Mutating a minibinder against ribose-5-phosphate isomerase

The target is ribose-5-phosphate isomerase from Candidatus Paceibacterota: MLPHIYIAADHGGFDQKRILIQFLTSKGYTVTDCGADTLDPEDDYPHIVAKLAAKMKKQVVDQPAFAILLCRSGAGMSMAANRFSHLRAVTAASEEQVRHAREHNNANVLALSADWLSVEEQKGMLLKFLTTPFSDKPRHIRRVQQLTTLG

The starting binder is an 87-residue helical protein: DFKEALDYFTKKNPDLVEKAEKRFKEALKKLKKADDKGEISIESFVEQNASFFVQYLAQKFKLNVDDYLKAKKLFRKQFLEIVKKLQ

Predicted structure:
Amino acid sequence: MLPHIYIAADHGGFDQKRILIQFLTSKGYTVTDCGADTLDPEDDYPHIVAKLAAKMKKQVVDQPAFAILLCRSGAGMSMAANRFSHLRAVTAASEEQVRHAREHNNANVLALSADWLSVEEQKGMLLKFLTTPFSDKPRHIRRVQQLTTLG
Amino acid sequence: DFKEALDYFTKKNPDLVEKAEKRFKEALKKLKKADDKGEISIESFVEQNASFFVQYLAQKFKLNVDDYLKAKKLFRKQFLEIVKKLQ
């Protein structure tokens, strides 16, 4: 089972989103584009993330789902995504940080900076995100389950 | 508790287990055809898919950590056998 990928961007990540959709599709992933549909410098990232979160919640239960969020820095989108109990978002600056978040925290949302990462860095981090298994260590399972019940 | 949950799952959802194996086989064939750098190794692919399926079971049946790990061991073995048969 390849994961189903949900992708969204505000104005700051708009062009990068299109490049990454093409990249992921070329790798055989099924990708759902959650917006923004047009370049709007005034768009609000919390609304974009909420739309993605709703689509992921309706996902077929026997297929894993991952989300990719693109904006200027990535931080705000992670903050917004982490308001939803089914999302575990990380903003990362390196493939090592992505690997760690997958292995230790079972992150299912990756926020990428369009301003601070090259396209090649974004692709490398994205592949690391999609290909690194969760560790399934007892302490990590326990802590991830506790995250689901916070708030 | 876990044995009852697993027996219940497989008896109530036999087509779901078969669906999961079919989807794993299809995804493995796509992975083998996609000859691209940075792709997941076969071992990591088995680990990831077993983990995903067990996470689904754990959420649906409220598995504790011990039962999670027992289910993971079972489905890792099952997916690895599929890999061996498709070689």
């Amino acid at each position: 089972m390849l994961p189903h990928i949900y992708i969204a961007a505000d104005h700051g990540g708009f062009d990068q989103k299109r490049i990454l959709i093409q990249f992921l599709t070329s790798k055989g992933y099924t990708v759902t584009d959650c917006g923004a549909d047009t370049l709007d410098p005034e768009d609000d990232y919390p609304h974009i993330v909420a739309k993605l979160a709703a689509k992921m919640k309706k996902q077929v239960v026997d297929q894993p789902a991952f989300a990719i969020l693109l904006c200027r820095s990535g931080a705000g989108m992670s903050m917004a995504a982490n308001r939803f109990s089914h999302l575990r978002a990380v903003t990362a600056a390196s493939e090592e940080q992505v690997r760690h978040a997958r292995e230790h925290n079972n992150a299912n949302v990756l926020a990428l900076s369009a301003d601070w990462l090259s396209v090649e860095e974004q692709k490398g981090m994205l592949l690391k995100f999609l290909t690194t298994p969760f560790s399934d260590k007892p302490r990590h399972i326990r802590r991830v389950q506790q995250l689901t019940t916070l708030g | 508790d876990f044995k009852e949950a697993l027996d219940y799952f497989t008896k109530k959802n036999p087509d779901l287990v078969e669906k999961a194996e079919k989807r794993f086989k299809e995804a493995l064939k796509k992975l083998k055809k996609a000859d691209d750098k940075g792709e997941i190794s076969i071992e990591s692919f088995v680990e990831q898919n077993a983990s995903f399926f067990v996470q689904y079971l754990a959420q649906k049946f409220k598995l504790n950590v011990d039962d999670y790990l027992k289910a993971k061991k079972l489905f890792r073995k099952q997916f690895l056998e599929i890999v061996k048969k498709l070689q």

The site spans the target's N-terminus (M1 to P3), the stretch from V61 to F66, N106, and the region from L130 to Q145, where a loop carrying P133 and D136 leads into a helix. The binder's third helix lies across the middle, flanked by its second and fourth. Every structure and binding outcome here is computed, not measured. Each mutant is made from the incumbent, the best design so far, and compared with it. Mutated residues are always the binder's.

1. L69->F alters a fourth-helix leucine resting on the target's P138 and I141. The mutation is predicted to be highly damaging. No reliable bound structure emerges, so any reason is a guess, but the ring may be too bulky here.

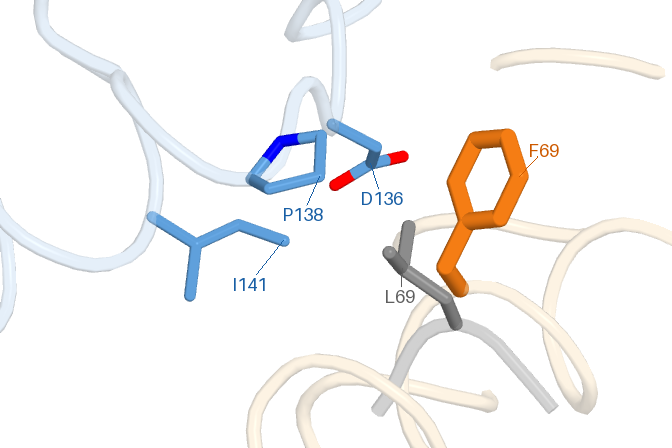
L69->F near target D136, P138 and I141, with the old side chain gray, the new one orange and target residues blue. Throughout, dashed lines are the polar contacts of just the one model drawn; the text follows the consensus of the predictions, so the two can differ.

2. N49->Y and Y68->V come together. Third-helix N49 touches target M1 and hydrogen-bonds to its backbone, while fourth-helix Y68 hydrogen-bonds to target D136 and lies against it and I141. Predicted binding is much weaker, and the binder cannot be placed with confidence. Valine lacks tyrosine's reach and hydroxyl, a plausible cost, but neither mutation is isolated.

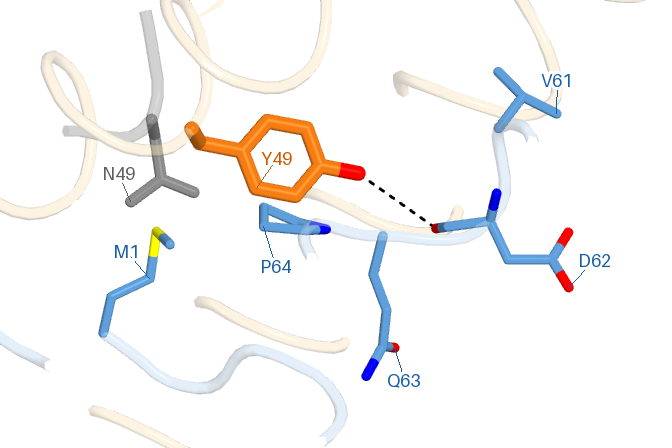
N49->Y with target M1 and V61 to P64.

3. S44->Q lengthens a third-helix serine that only grazes target T131 and P133. This is predicted to be neutral. Glutamine makes equally little contact, and the starting design remains the incumbent.

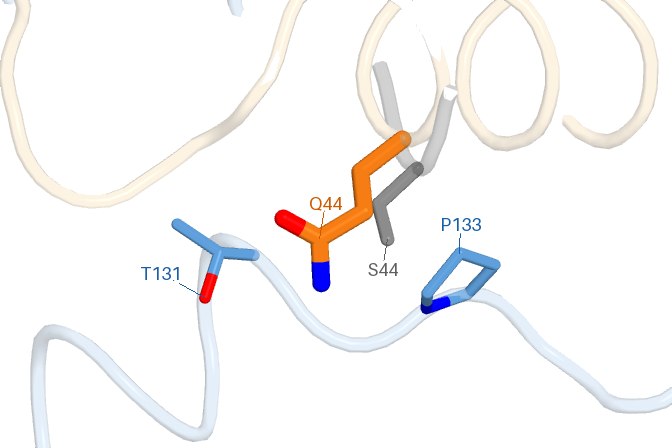
S44->Q with target T131 and P133.

4. Y56->Q replaces a third-helix ring that leans on target V61. The substitution is predicted to be tolerated, without gain. Glutamine still reaches V61, so this contact apparently needs no aromatic ring.

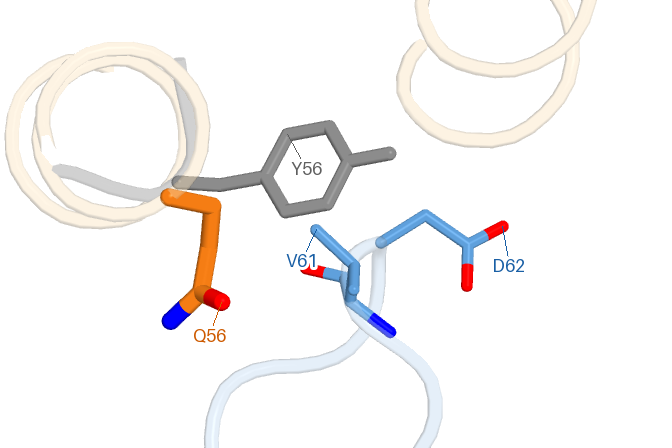
Y56->Q with target V61 and D62.

5. K37->E reverses a second-helix charge with no lasting target contact, and Y56->F removes the hydroxyl from the ring on V61. Predicted binding is essentially unchanged. E37 forms a salt bridge with target K27 and F56 stays on V61, but the pair is not kept.

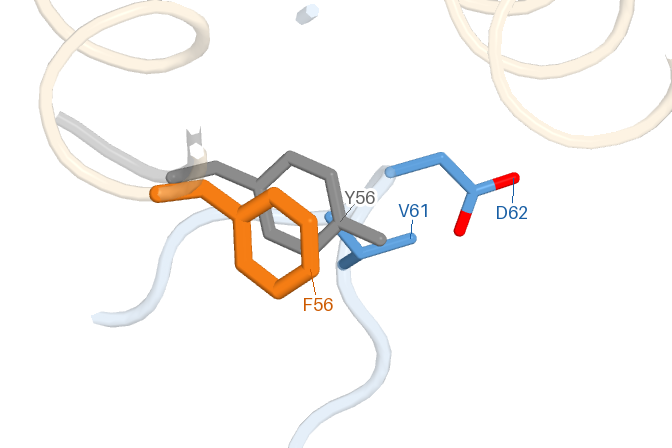
Y56->F with target V61 and D62.

6. S44->F puts a ring in place of the serine skimming target T131 and P133. The computed effect is neutral. F44 settles on P133, but the binder's E47 and Q48 lose that proline and I40 loses T131, so the new packing probably just replaces the old.

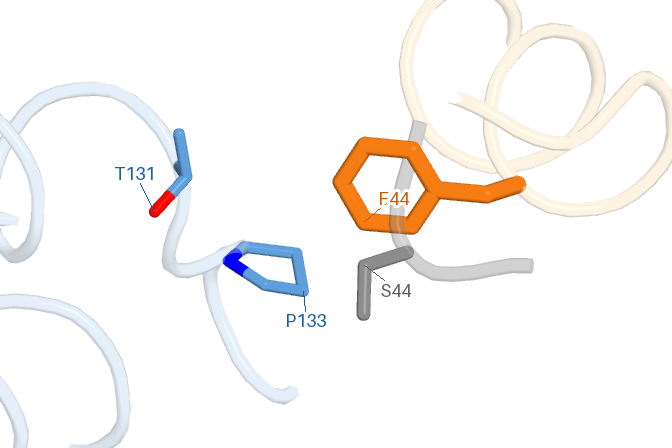
S44->F with target T131 and P133.

7. R23->Q and A27->L both fall in the second helix, where R23 lies against target D62 in a salt bridge and A27 touches target M1. The pair is computed to be unfavorable. Q23 shifts from D62 to M1, and L27 contacts M1 and L2. Both now press on the N-terminus and may crowd it, though their effects cannot be separated.

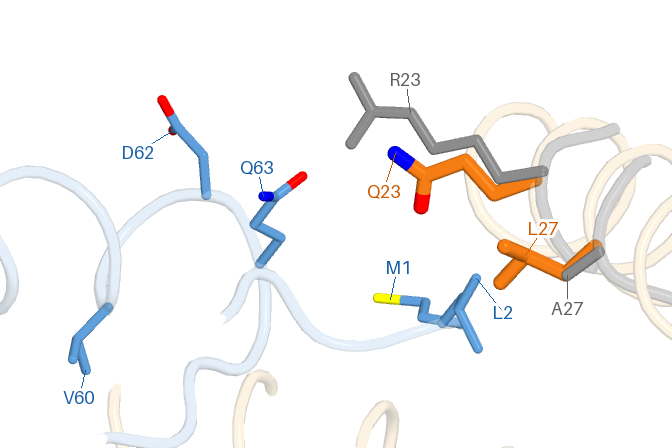
R23->Q and A27->L with target M1, L2, V60, D62 and Q63.

8. L16->R changes a second-helix residue with no stable target contact. Q48->I changes a third-helix glutamine that touches target P133 and hydrogen-bonds to the backbone of L130. Together they are predicted to strengthen binding, and this mutant becomes the incumbent. R16 merely brushes V61, whereas I48 nestles among P64, T131, T132 and P133. Nearby, the binder's N49, F52 and F53 gain contacts along D62 to P64, although F52 leaves F66. A branched hydrocarbon plausibly suits this proline-lined patch better than an amide, but I48 is not tested alone.

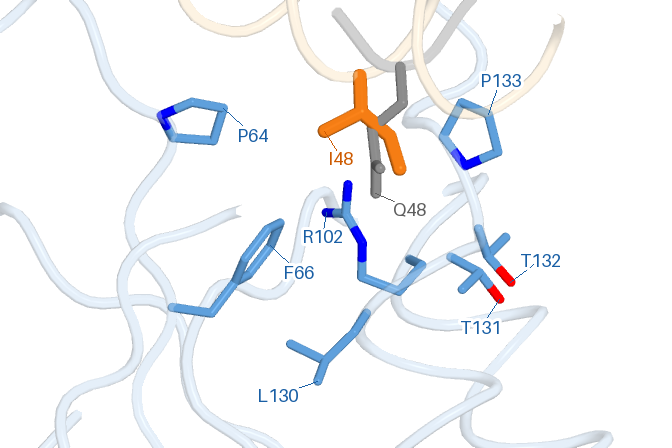
Q48->I with target P64, F66, R102 and L130 to P133.

9. E47->F is paired with Y56->F. Third-helix E47 rests on target P133, near the like charge of D136, and Y56 rests on V61. The combination is predicted to be strongly deleterious. Both phenylalanines keep those packing partners, so the contacts offer no explanation. Y56->F appeared in a neutral mutant earlier, which casts suspicion on E47->F without settling the matter.

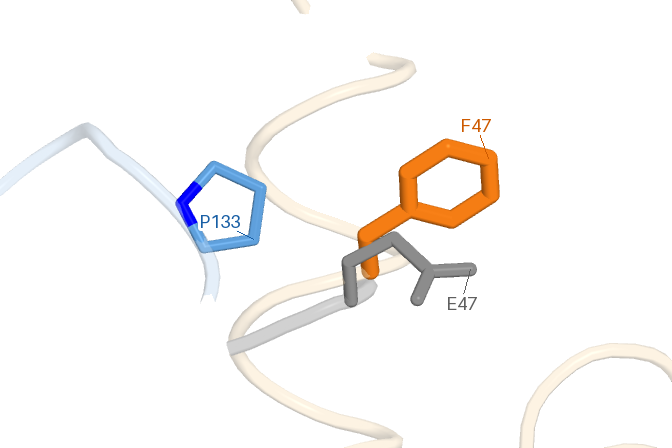
E47->F with target P133.

10. A58->S adds a hydroxyl to a third-helix alanine at the fringe of target Q145. Predicted binding hardly moves, and the incumbent stands. S58 hydrogen-bonds to Q145 while the binder's I48 loses P64, perhaps an even trade.

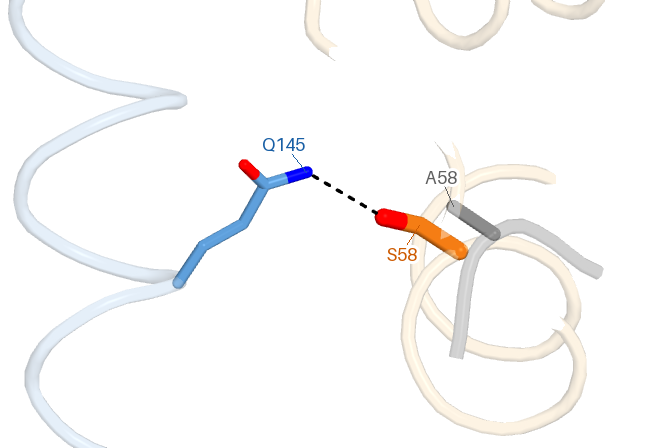
A58->S with target Q145.

11. K19->Y replaces a second-helix lysine that scarcely meets target D62, and K72->G removes a fourth-helix salt bridge to target D136. This is computed to be very unfavorable. Y19 remains marginal and G72 has no steady contact. The binder's R76 takes up a bridge to D136, but Y68 no longer packs against that aspartate. Glycine may also loosen the helix, though Y19 could share the blame.

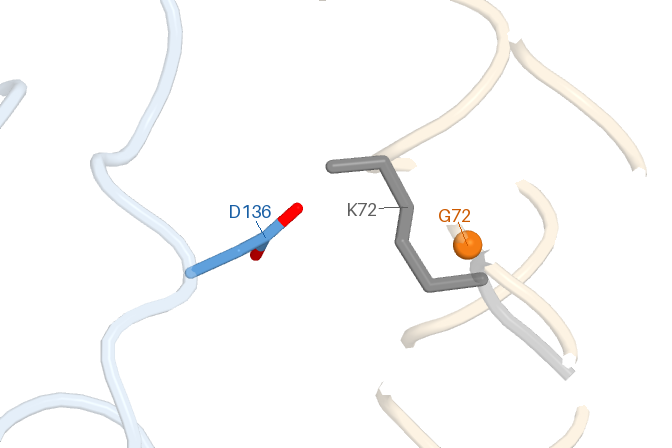
K72->G with target D136.

12. N49->Y now comes alone, replacing an asparagine that touches target M1 and P64 and hydrogen-bonds to the M1 backbone. It is predicted to be beneficial and is carried forward. Y49 preserves the hydrogen bond and packs on P64, while the binder's K19, R23 and A27 gain contacts with D62, Q63 and L2, respectively. The ring probably helps seat the second helix. In hindsight, Y68->V is the likelier problem in mutant 2, although the background differed.

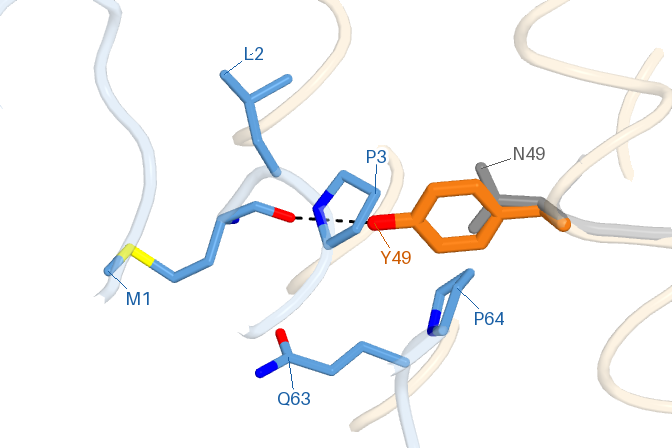
N49->Y with target M1, L2, P3, Q63 and P64.

13. N13->I alters a loop residue that makes no persistent target contact. Predicted binding is weaker. I13 makes none either, yet the binder's K19 loses its packing and salt bridge with D62, and R23 stops packing on Q63. The effect seems indirect, perhaps because isoleucine reshapes the turn before the second helix.

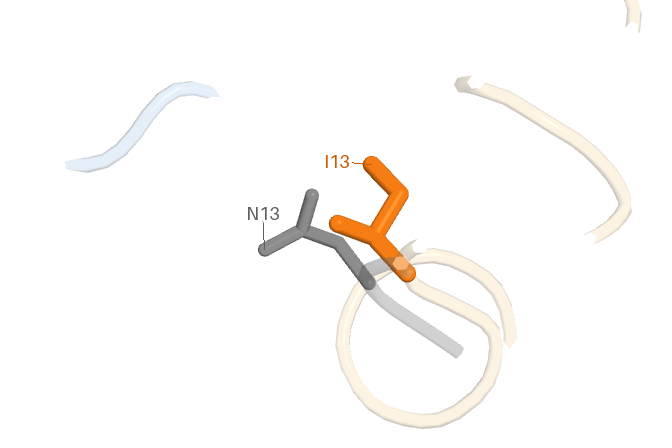
N13->I, with no target residue close enough to draw.

14. S51->D places a charge on a third-helix position that hydrogen-bonds to target D136. The mutation is predicted to be deleterious. D51 instead hydrogen-bonds to N106 and touches F134, while the binder's Q55 and Y68 lose their hydrogen bonds to N106 and D136. Repulsion between the aspartates probably rearranges this network, and new contacts from L69, K72 and R76 do not make up for it.

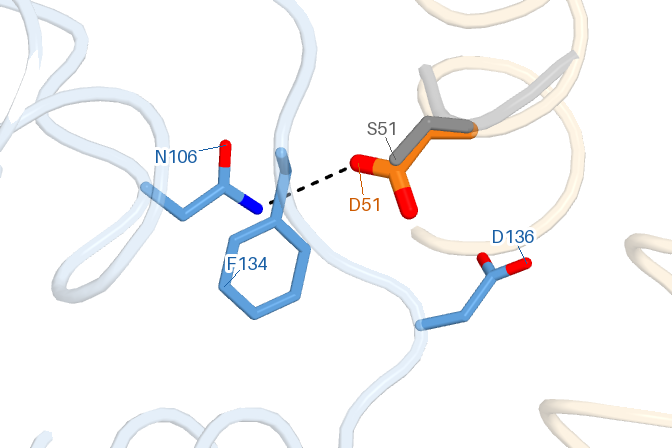
S51->D with target N106, F134 and D136.

15. R23->T and F52->T shrink two side chains. R23 lies along target D62 and Q63, with a salt bridge to the first and a hydrogen bond to the second, and its backbone bonds to that of M1. Third-helix F52 covers target V61, Q63 and P64. The pair is predicted to be advantageous, giving a new incumbent. T23 keeps the backbone bond and touches M1 and Q63, while T52 retains V61 and P64. The binder's K30 gains L2, and F45 moves from L2 to P3 and T131. Smaller residues may allow a closer fit, though neither can be credited alone. The salt bridge is evidently dispensable here.

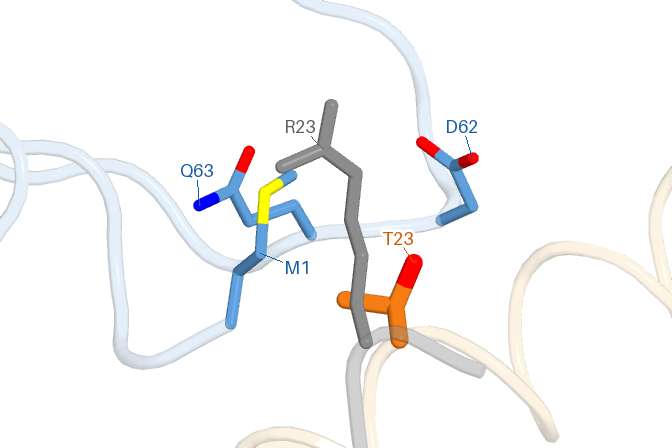
R23->T with target M1, D62 and Q63.

16. I40->M changes a loop residue just within reach of target T131, and S44->K changes the serine now resting on P133. The pair is predicted to weaken binding. M40 spreads over L2, P3 and T131, and K44 stays on P133. Despite further gains elsewhere, the binder's F9 loses V61, and K19 and A20 lose D62. Added bulk at one end may tip the other away.

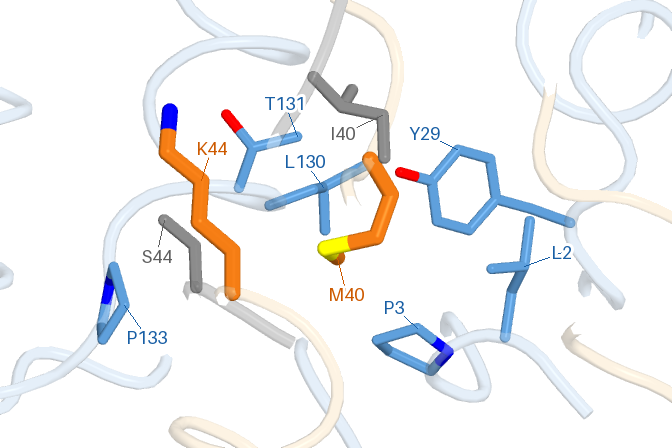
I40->M and S44->K with target L2, P3, Y29, L130, T131 and P133.

17. A20->T enlarges a second-helix alanine set against target D62, and E39->N neutralizes a loop residue with no regular target contact. Predicted binding is far weaker. T20 hardly reaches D62, and N39 still has no partner. The binder's F9, T23 and K30 lose packing on V61, M1 and L2, respectively. A branched residue may displace the helix, but E39->N could contribute.

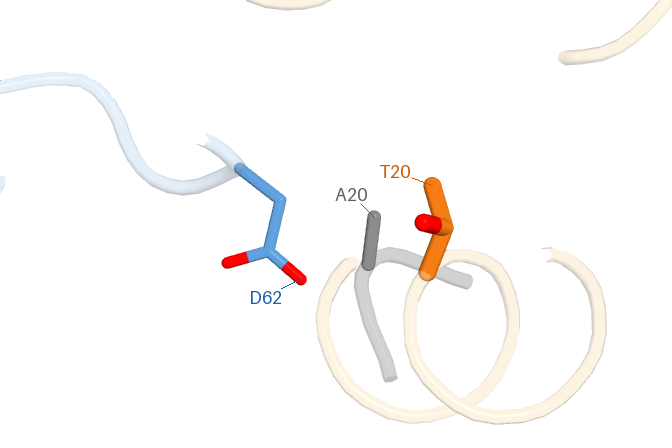
A20->T with target D62.

The best design overall is mutant 15, which carries L16->R, R23->T, Q48->I, N49->Y and F52->T. Its interface is modelled with confidence, and its predicted binding is much stronger than the starting design's: DFKEALDYFTKKNPDRVEKAEKTFKEALKKLKKADDKGEISIESFVEIYASTFVQYLAQKFKLNVDDYLKAKKLFRKQFLEIVKKLQ

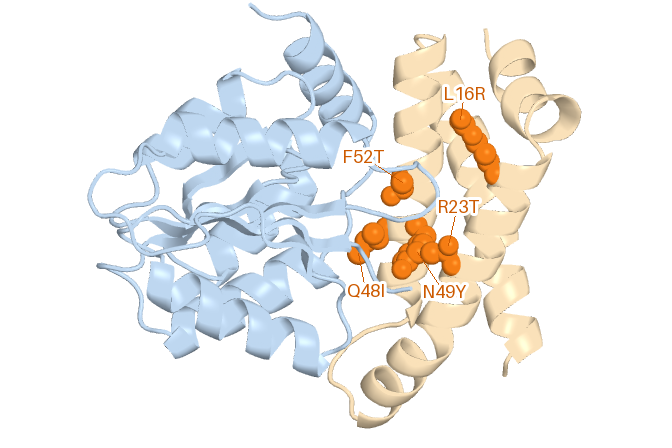
The final complex, with the target pale blue, the binder pale orange and side chains that differ from the start as orange spheres.

The predictions favor a binder with a branched hydrophobic residue at 48, among target P64, F66, T131 and P133, and tyrosine at 49, packing on P3 and P64 and hydrogen-bonding to the M1 backbone. They favor compact residues at binder positions 20, 23, 27 and 52, facing the target's N-terminus and V61 to P64, though that evidence comes from paired mutations. Around target D136 they favor keeping the donors S51 and Y68 and the positive K72, with V65 and L69 covering I141. Binder positions 44, 56 and 58 accept some variation without predicted gain.

The clearest things to avoid are aspartate at 51, phenylalanine at 69 and isoleucine at loop position 13. Phenylalanine at 47, valine at 68 and glycine at 72 are also suspect. An extra hydrogen bond, salt bridge or packing contact is no guarantee of stronger predicted binding, especially when it displaces an existing one.